# Reshaping a nanobody against a plasmid stabilization protein

The target was a plasmid stabilization protein, or possibly one domain of it, and the binder was a 118-residue nanobody.

Target sequence: MLKYFLHPAAEKELSRIPLKEQGRIIEKLQELCRFSHPLQHQKVIKLGGKEYEEFRLRVGDYRIKFIFRKPSFIFITHVQHRQVGY

Starting nanobody: QVKLEESGGGLVQAGGSLRLSCAASGSTVNSLLMGWFRQAPGKEREFVADIFPGSGRTYYADSVKGRFTIYRDNYKNTVYLQMNSLKPEDTAVYYCNAIDVSRSREYWGQGTQVTVSS

The two are predicted to dock like this:
Amino acid sequence: MLKYFLHPAAEKELSRIPLKEQGRIIEKLQELCRFSHPLQHQKVIKLGGKEYEEFRLRVGDYRIKFIFRKPSFIFITHVQHRQVGY
Amino acid sequence: QVKLEESGGGLVQAGGSLRLSCAASGSTVNSLLMGWFRQAPGKEREFVADIFPGSGRTYYADSVKGRFTIYRDNYKNTVYLQMNSLKPEDTAVYYCNAIDVSRSREYWGQGTQVTVSS
Repeated sequence: MLKYFLHPAAEKELSRIPLKEQGRIIEKLQELCRFSHPLQHQKVIKLGGKEYEEFRLRVGDYRIKFIFRKPSFIFITHVQHRQVGY
Repeated sequence: QVKLEESGGGLVQAGGSLRLSCAASGSTVNSLLMGWFRQAPGKEREFVADIFPGSGRTYYADSVKGRFTIYRDNYKNTVYLQMNSLKPEDTAVYYCNAIDVSRSREYWGQGTQVTVSS
């Protein structure tokens, strides 16, 4: 079972999102935590081009970036709306 | 550029204690995800403990929870790992790790040897 924890920056980003969307994001993070590895979730991909191992979970129009610490810890680094251009 | 230097390793009898230090330069430890990993001969490097930037919230591997404590001194720009009730299976090279989330950079120290004799 995975456990998640939010970086202070991600907490701030999440707090600025409408409450209904916050609830959906939390629900999906809890769903992710039922697995033993992040890549077992269909909406998780591994991000490339980083010096450390980083992953992304898609929740509707939001992207949740996180670091995986074996065997069970997920550290959420960003909660961001998808890029629309600017 | 962040640099990390570990110290405090050594030989200790089972049940004993050691405190590891990780002195950082090039950024403040309060702004980094700081942590400790360890690697025993012939094994993969494994997570030991993290301390989060800002709040200082901590996380531990199950194998060390209750025995090890990670903390930082922002004045000395140093992160510590207090290791109590040491066991022979704690024998490893311990590495300090830092992640600068804002710059997507990861840094490692050189490692310090901890040997726990029975």

Every structure and change in binding described here was computed, not measured. Residues are numbered sequentially along each chain, not by an antibody scheme.

The site lay largely on the target's strands, which presented an aromatic face of Phe5, Phe73 and Phe75, with His7 and Pro8 alongside. The nanobody's CDR2 loop covered this face. Its CDR3 reached a target loop carrying Lys50, Glu51 and Tyr52, while target Arg69 met the nanobody's Phe37, Asp50 and Asn97.

All mutations were in the nanobody. Each variant was built on the best design so far, the incumbent, and judged against it.

## The aromatic face and the edge of CDR3

Tyr59→Arg was predicted to impair binding. In CDR2, the tyrosine had rested against target Phe5, Phe73 and Phe75, and with arginine the complex could not be modelled reliably. A flexible, charged side chain was presumably a poor substitute for a ring among rings.

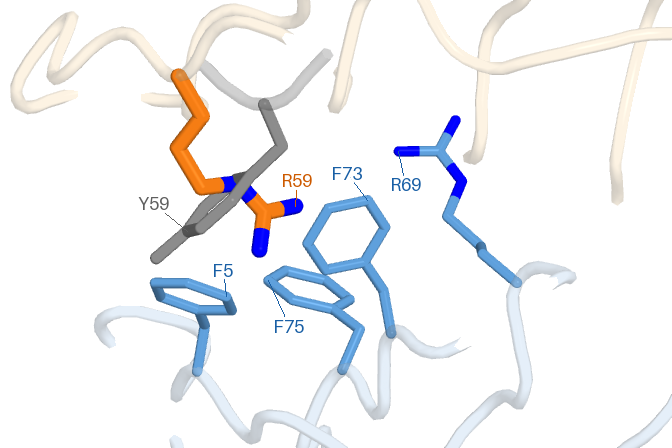
Tyr59→Arg beside target Phe5, Arg69, Phe73 and Phe75, with the old side chain gray, the new one orange and target residues blue. Throughout, dashed lines are the polar contacts of just the one model drawn; the discussion ignores those that don't recur across predictions.

The predicted consequence of Ser104→Asp, in CDR3, was preserved binding. Serine's hydrogen bond to target Lys50 became a salt bridge, but the new negative charge also sat near target Glu54. Attraction and repulsion may have cancelled, and the incumbent stayed.

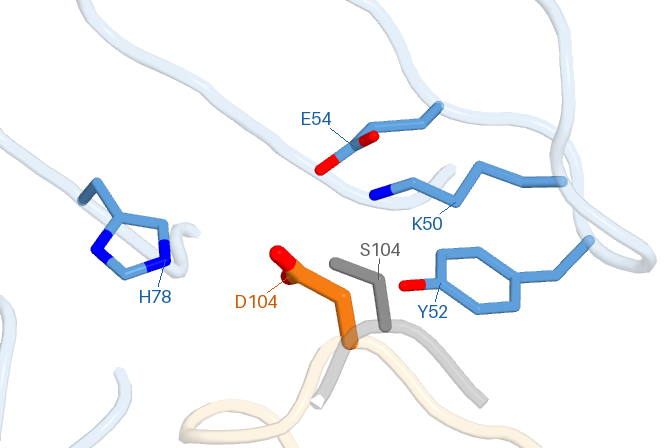
Ser104→Asp with target Lys50, Tyr52, Glu54 and His78.

With Arg57→Ile, the modelled grip neither tightened nor loosened. Both side chains lay against target Phe5, suggesting that this CDR2 contact did not depend on a charge. Arg57 remained.

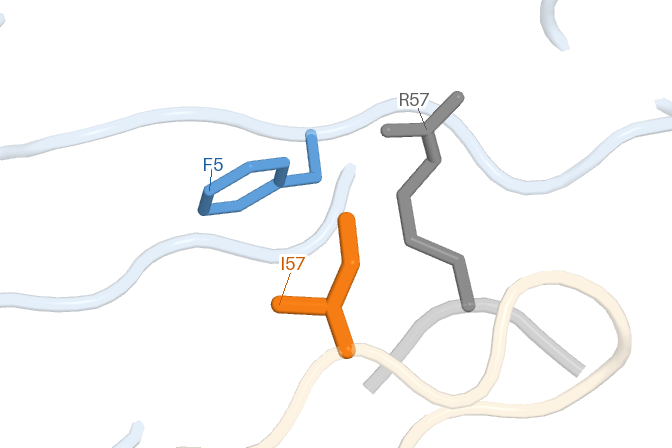
Arg57→Ile next to target Phe5.

Together, Leu33→Val, Arg57→Tyr and Tyr59→Arg brought a large reduction in predicted binding. Leu33, in CDR1, had only grazed target Arg69, while the other two had touched the aromatic face. No dependable arrangement emerged for the variant. Tyr59→Arg had been harmful alone, but the other mutations' share could not be separated.

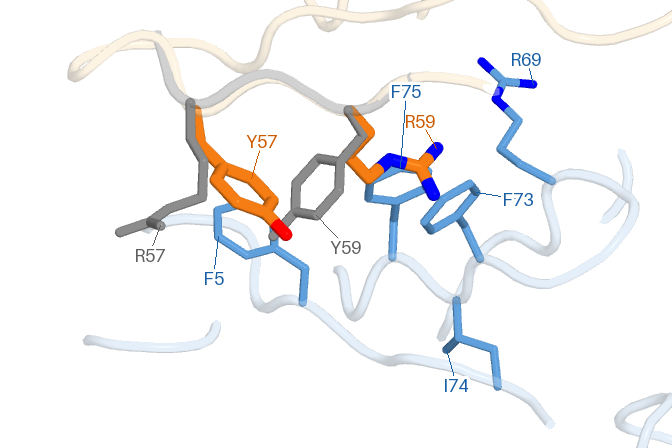
Tyr59→Arg and Arg57→Tyr laid onto the earlier design's pose, with target Phe5, Arg69, Phe73, Ile74 and Phe75.

## CDR2 at target Phe75, CDR3 at target Lys50

Phe52→Thr was predicted to improve binding, and the variant became the incumbent. This CDR2 phenylalanine had touched target Phe5, Leu6, His7 and Phe75, whereas threonine initially kept only Phe75. Elsewhere, the nanobody's Asp50 reached target Phe73 and its Ile99 reached target Arg69, although Pro53 left target His7 and Ser104 lost its hydrogen bond. The smaller side chain may have let the surrounding surface settle more comfortably.

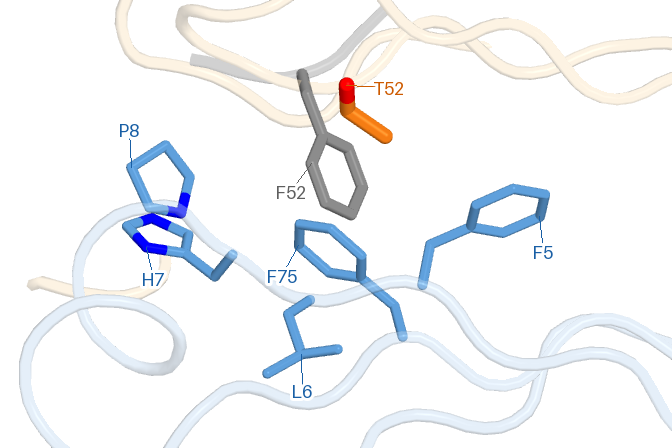
Phe52→Thr with target Phe5, Leu6, His7, Pro8 and Phe75.

Ser104→Val greatly weakened predicted binding. Serine had still been leaning on target Lys50, but valine left the nanobody's placement uncertain. Since aspartate had been tolerated, a branched, nonpolar group seemed ill-suited to this spot beside a charged loop.

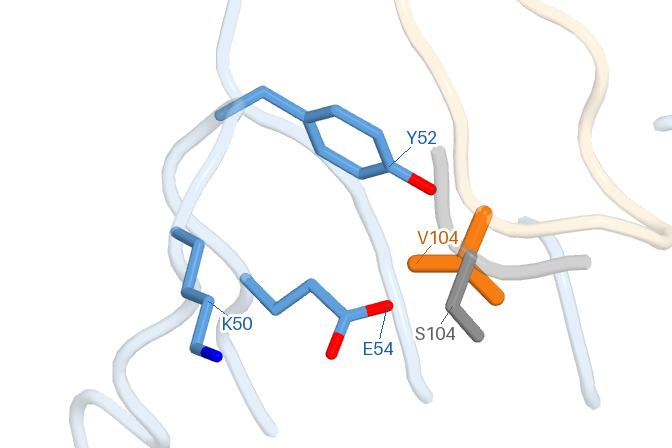
Ser104→Val near target Lys50, Tyr52 and Glu54.

The computed grip of the Tyr59→Asn, Asn97→Asp and Arg105→Lys variant loosened. In the incumbent, Tyr59 touched target Lys3, Phe5 and Phe73 and hydrogen-bonded to target Ser72; asparagine retained just the two phenylalanines. In CDR3, Asp97 turned a hydrogen bond to target Arg69 into a salt bridge, and Lys105 kept the bridge to target Glu51. The recently gained Asp50 and Ile99 contacts vanished. Losing the tyrosine was a plausible cause, though it was not isolated.

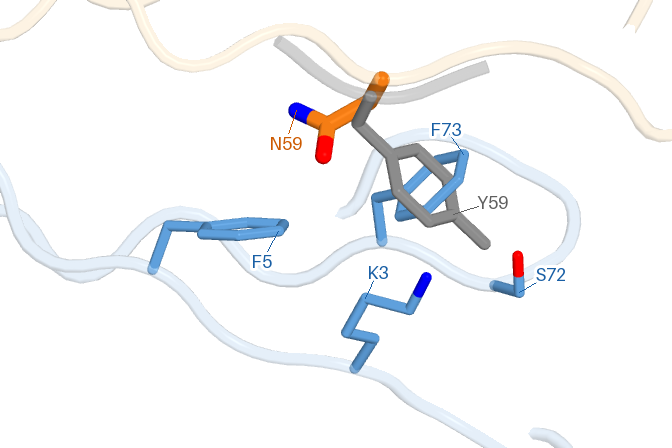
Tyr59→Asn with target Lys3, Phe5, Ser72 and Phe73.

The expected effect of Ser104→Gly on binding was an improvement, and it was carried forward. The contact with target Lys50 gave way to a backbone-to-backbone hydrogen bond with target Glu51, and the nanobody's Glu106 gained a salt bridge to target Arg69. Glycine has no side chain and adopts backbone angles that other residues resist, which probably let CDR3 fit against the target loop.

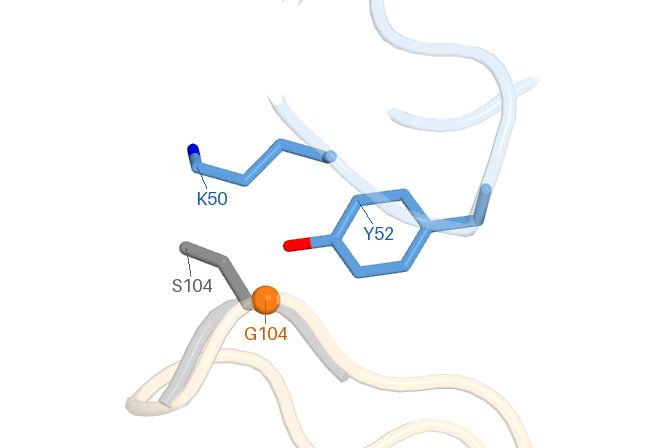
Ser104→Gly beside target Lys50 and Tyr52.

## Around target Glu51 and Arg69

Arg105→Tyr was expected to impair binding. Tyrosine still touched target Glu51 but could not replace arginine's salt bridge, and neighboring Glu106 lost its close fit against that glutamate. The position appeared to need a positive charge.

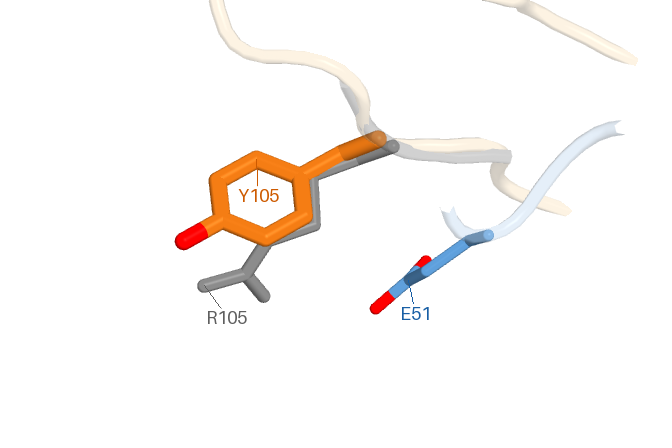
Arg105→Tyr facing target Glu51.

The modelled consequence of Thr52→Phe, Arg57→Ile and Glu106→Gln was weakened binding. Threonine by now touched target Phe5 and Phe75; the restored ring added Phe73, but the Asp50 and Ile99 contacts disappeared again. Ile57, like arginine, met target Phe5. Gln106 kept hydrogen bonding to target Glu51 but gave up the salt bridge to target Arg69. Either the returning bulk or the missing charge could have been responsible.

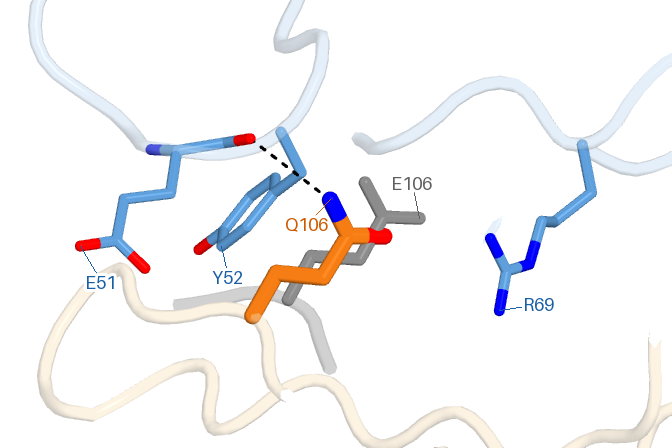
Glu106→Gln with target Glu51, Tyr52 and Arg69.

With Gly104→Gln, the predicted grip loosened sharply. Glutamine rested on target Lys50, much as serine had, and both the backbone bond to target Glu51 and Glu106's bridge to target Arg69 were lost. That reversal supported the idea that glycine's advantage lay in the backbone.

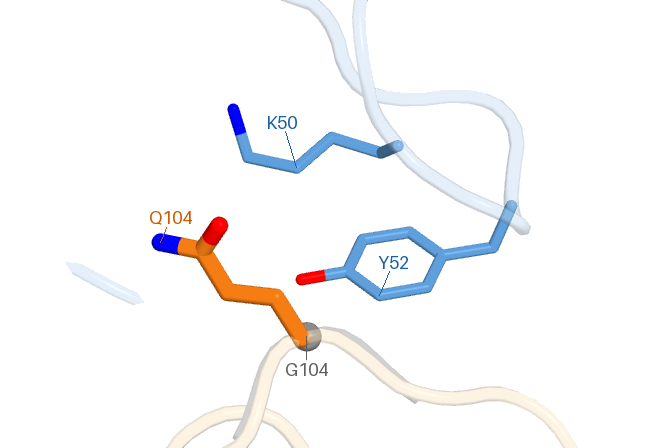
Gly104→Gln near target Lys50 and Tyr52.

Glu106→Lys caused a large reduction in computed binding. The glutamate had bridged to target Arg69 while its backbone held target Glu51. With lysine, no trustworthy complex was obtained, plausibly because the reversed charge repelled the arginine.

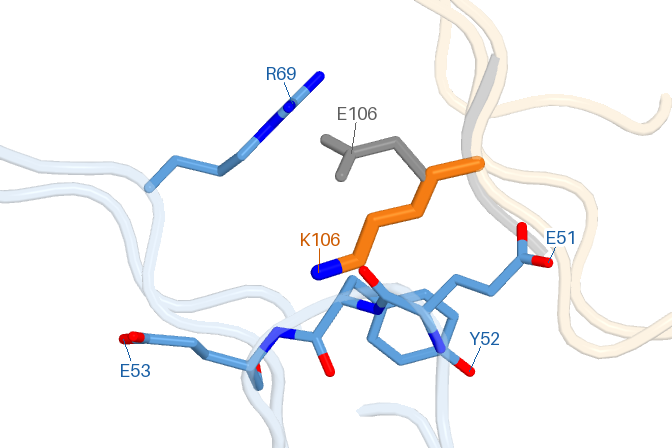
Glu106→Lys laid onto the earlier design's pose, with target Glu51, Tyr52, Glu53 and Arg69.

Gly35→Trp, in CDR1, was predicted to impair binding. Glycine had made no consistent contact; tryptophan pressed against target Arg69, and the nanobody shifted. Its Phe47 and Pro53 picked up target Phe73 and His7, respectively, but Pro53 left target Phe75, and Asp50 lost both target Phe73 and its salt bridge to target Arg69. The large ring seemed to wedge the surfaces out of register.

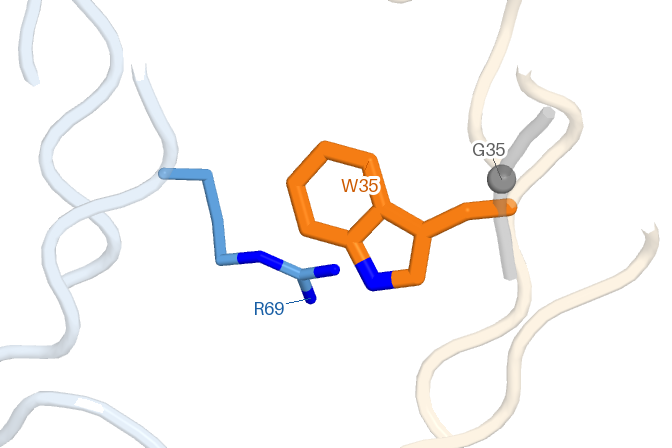
Gly35→Trp beside target Arg69.

## Across CDR2 and CDR3

Combining Asp50→Thr, Thr52→Leu and Arg105→Phe weakened predicted binding. Thr50 and Phe105 still touched target Phe73 and Glu51, respectively, but the salt bridges to target Arg69 and Glu51 were gone. Leu52 kept target Phe75 and lost Phe5. Among other rearrangements, Tyr59 lost its hydrogen bond and the nanobody's Lys65 approached the like-charged target Lys3. The ring at 105 echoed the earlier tyrosine, but no single mutation could be blamed.

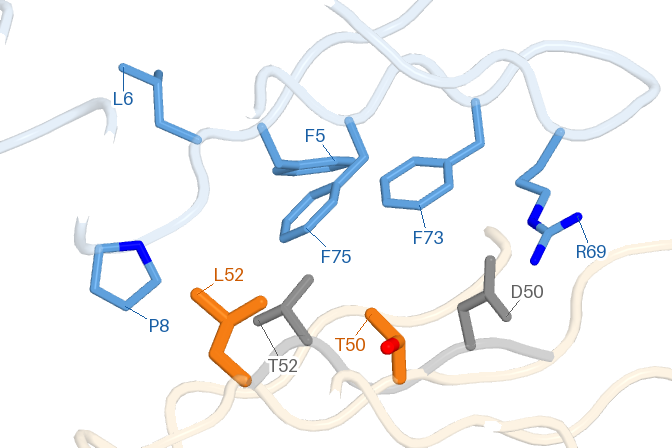
Thr52→Leu and Asp50→Thr with target Phe5, Leu6, Pro8, Arg69, Phe73 and Phe75.

The modelled grip of the Asp50→Pro, Arg57→Ser and Arg105→Lys variant tightened greatly, making it the incumbent. Pro50 kept the contact with target Phe73 while giving up the salt bridge to target Arg69. Ser57 still met target Phe5, and Lys105 still paired with target Glu51. Framework Phe47 gained target Arg69 and Phe73, and Pro53 regained target His7, while Ile99 left target Arg69. Removing a charge beside the aromatic face may have helped, but the contacts did not fully explain the gain or assign it to one mutation.

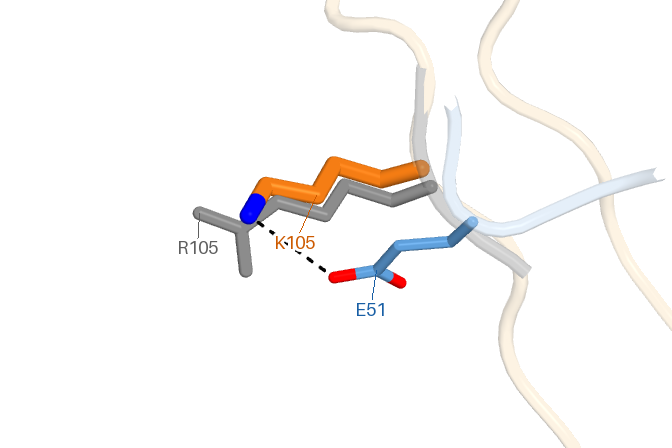
Arg105→Lys facing target Glu51.

The effect of Pro53→Ala on predicted binding was a steep reduction. The CDR2 proline had nestled against target His7, Pro8 and Phe75, all of which alanine only brushed. Ile99 recovered its contact with target Arg69, evidently to little avail. Proline's ring probably both filled this corner and held the loop in shape.

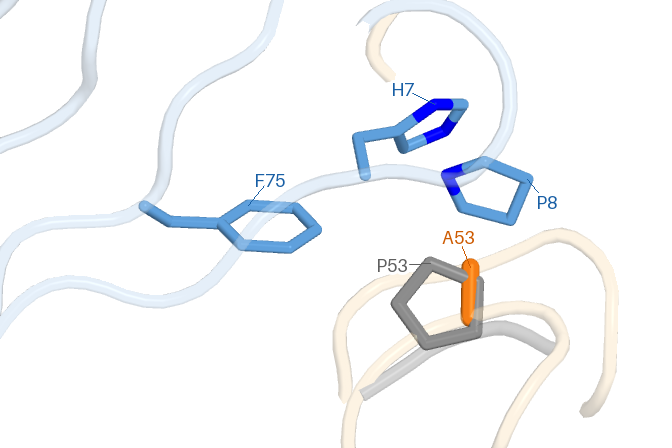
Pro53→Ala with target His7, Pro8 and Phe75.

Ser57→Trp, Val101→Trp and Gly104→Tyr together were predicted to impair binding severely. Trp57 kept serine's contact with target Phe5, and in CDR3, Trp101 added target Phe75 to valine's His7 and Thr77. Tyr104, however, traded the backbone bond to target Glu51 for contact with target Lys50. Pro53 also slipped off target Pro8, and Lys105 fitted less closely against target Glu51. The result matched the earlier cost of replacing Gly104, although the tryptophans may have contributed.

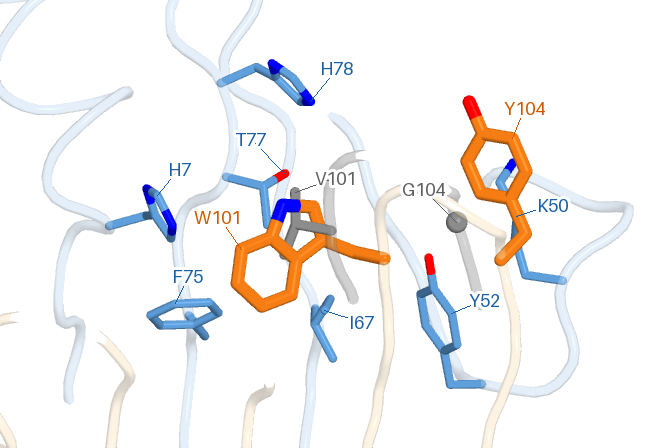
Val101→Trp and Gly104→Tyr with target His7, Lys50, Tyr52, Ile67, Phe75, Thr77 and His78.

## What this target wants

The best design overall carried Asp50→Pro, Phe52→Thr, Arg57→Ser, Ser104→Gly and Arg105→Lys. Its interface was modelled with confidence, and its predicted binding was far better than the starting nanobody's.

Final nanobody: QVKLEESGGGLVQAGGSLRLSCAASGSTVNSLLMGWFRQAPGKEREFVAPITPGSGSTYYADSVKGRFTIYRDNYKNTVYLQMNSLKPEDTAVYYCNAIDVSRGKEYWGQGTQVTVSS

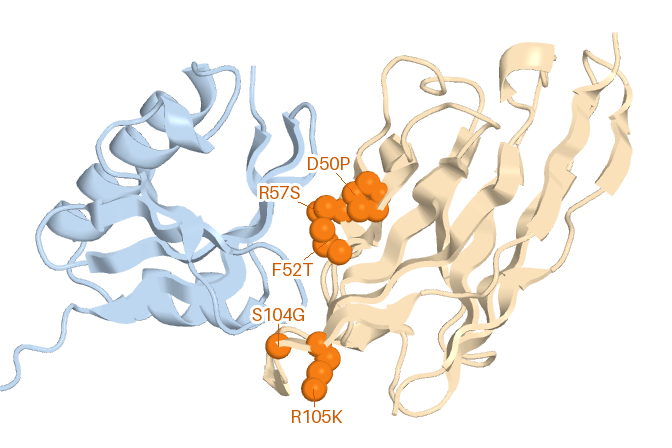
The whole final complex, with the target pale blue, the nanobody pale orange and side chains that differ from the start as orange spheres.

Over the target's aromatic face, the predictions favored tyrosine at nanobody position 59, proline at 53 and a compact threonine at 52. Position 57 tolerated different side chains. Pro50 and Ser57 were supported only as a package with Lys105, which showed that Asp50's salt bridge was dispensable in that setting.

Along the target's charged loop, they favored glycine at nanobody position 104 for backbone hydrogen bonding, a positive side chain at 105 for target Glu51, and glutamate at 106 for target Arg69. The nanobody's Phe37, Phe47 and Asn97 also surrounded that arginine, while its Leu33, Ile99 and Val101 added nonpolar contacts and its Glu44 paired with target Lys70. None of these positions was tested alone.

The predictions argued against arginine at 59, trimming Pro53, a large ring at 35, valine or longer side chains such as glutamine at 104, an uncharged ring at 105 and a positive charge at 106. Overall, they favored a close fit and well-placed charges over added bulk.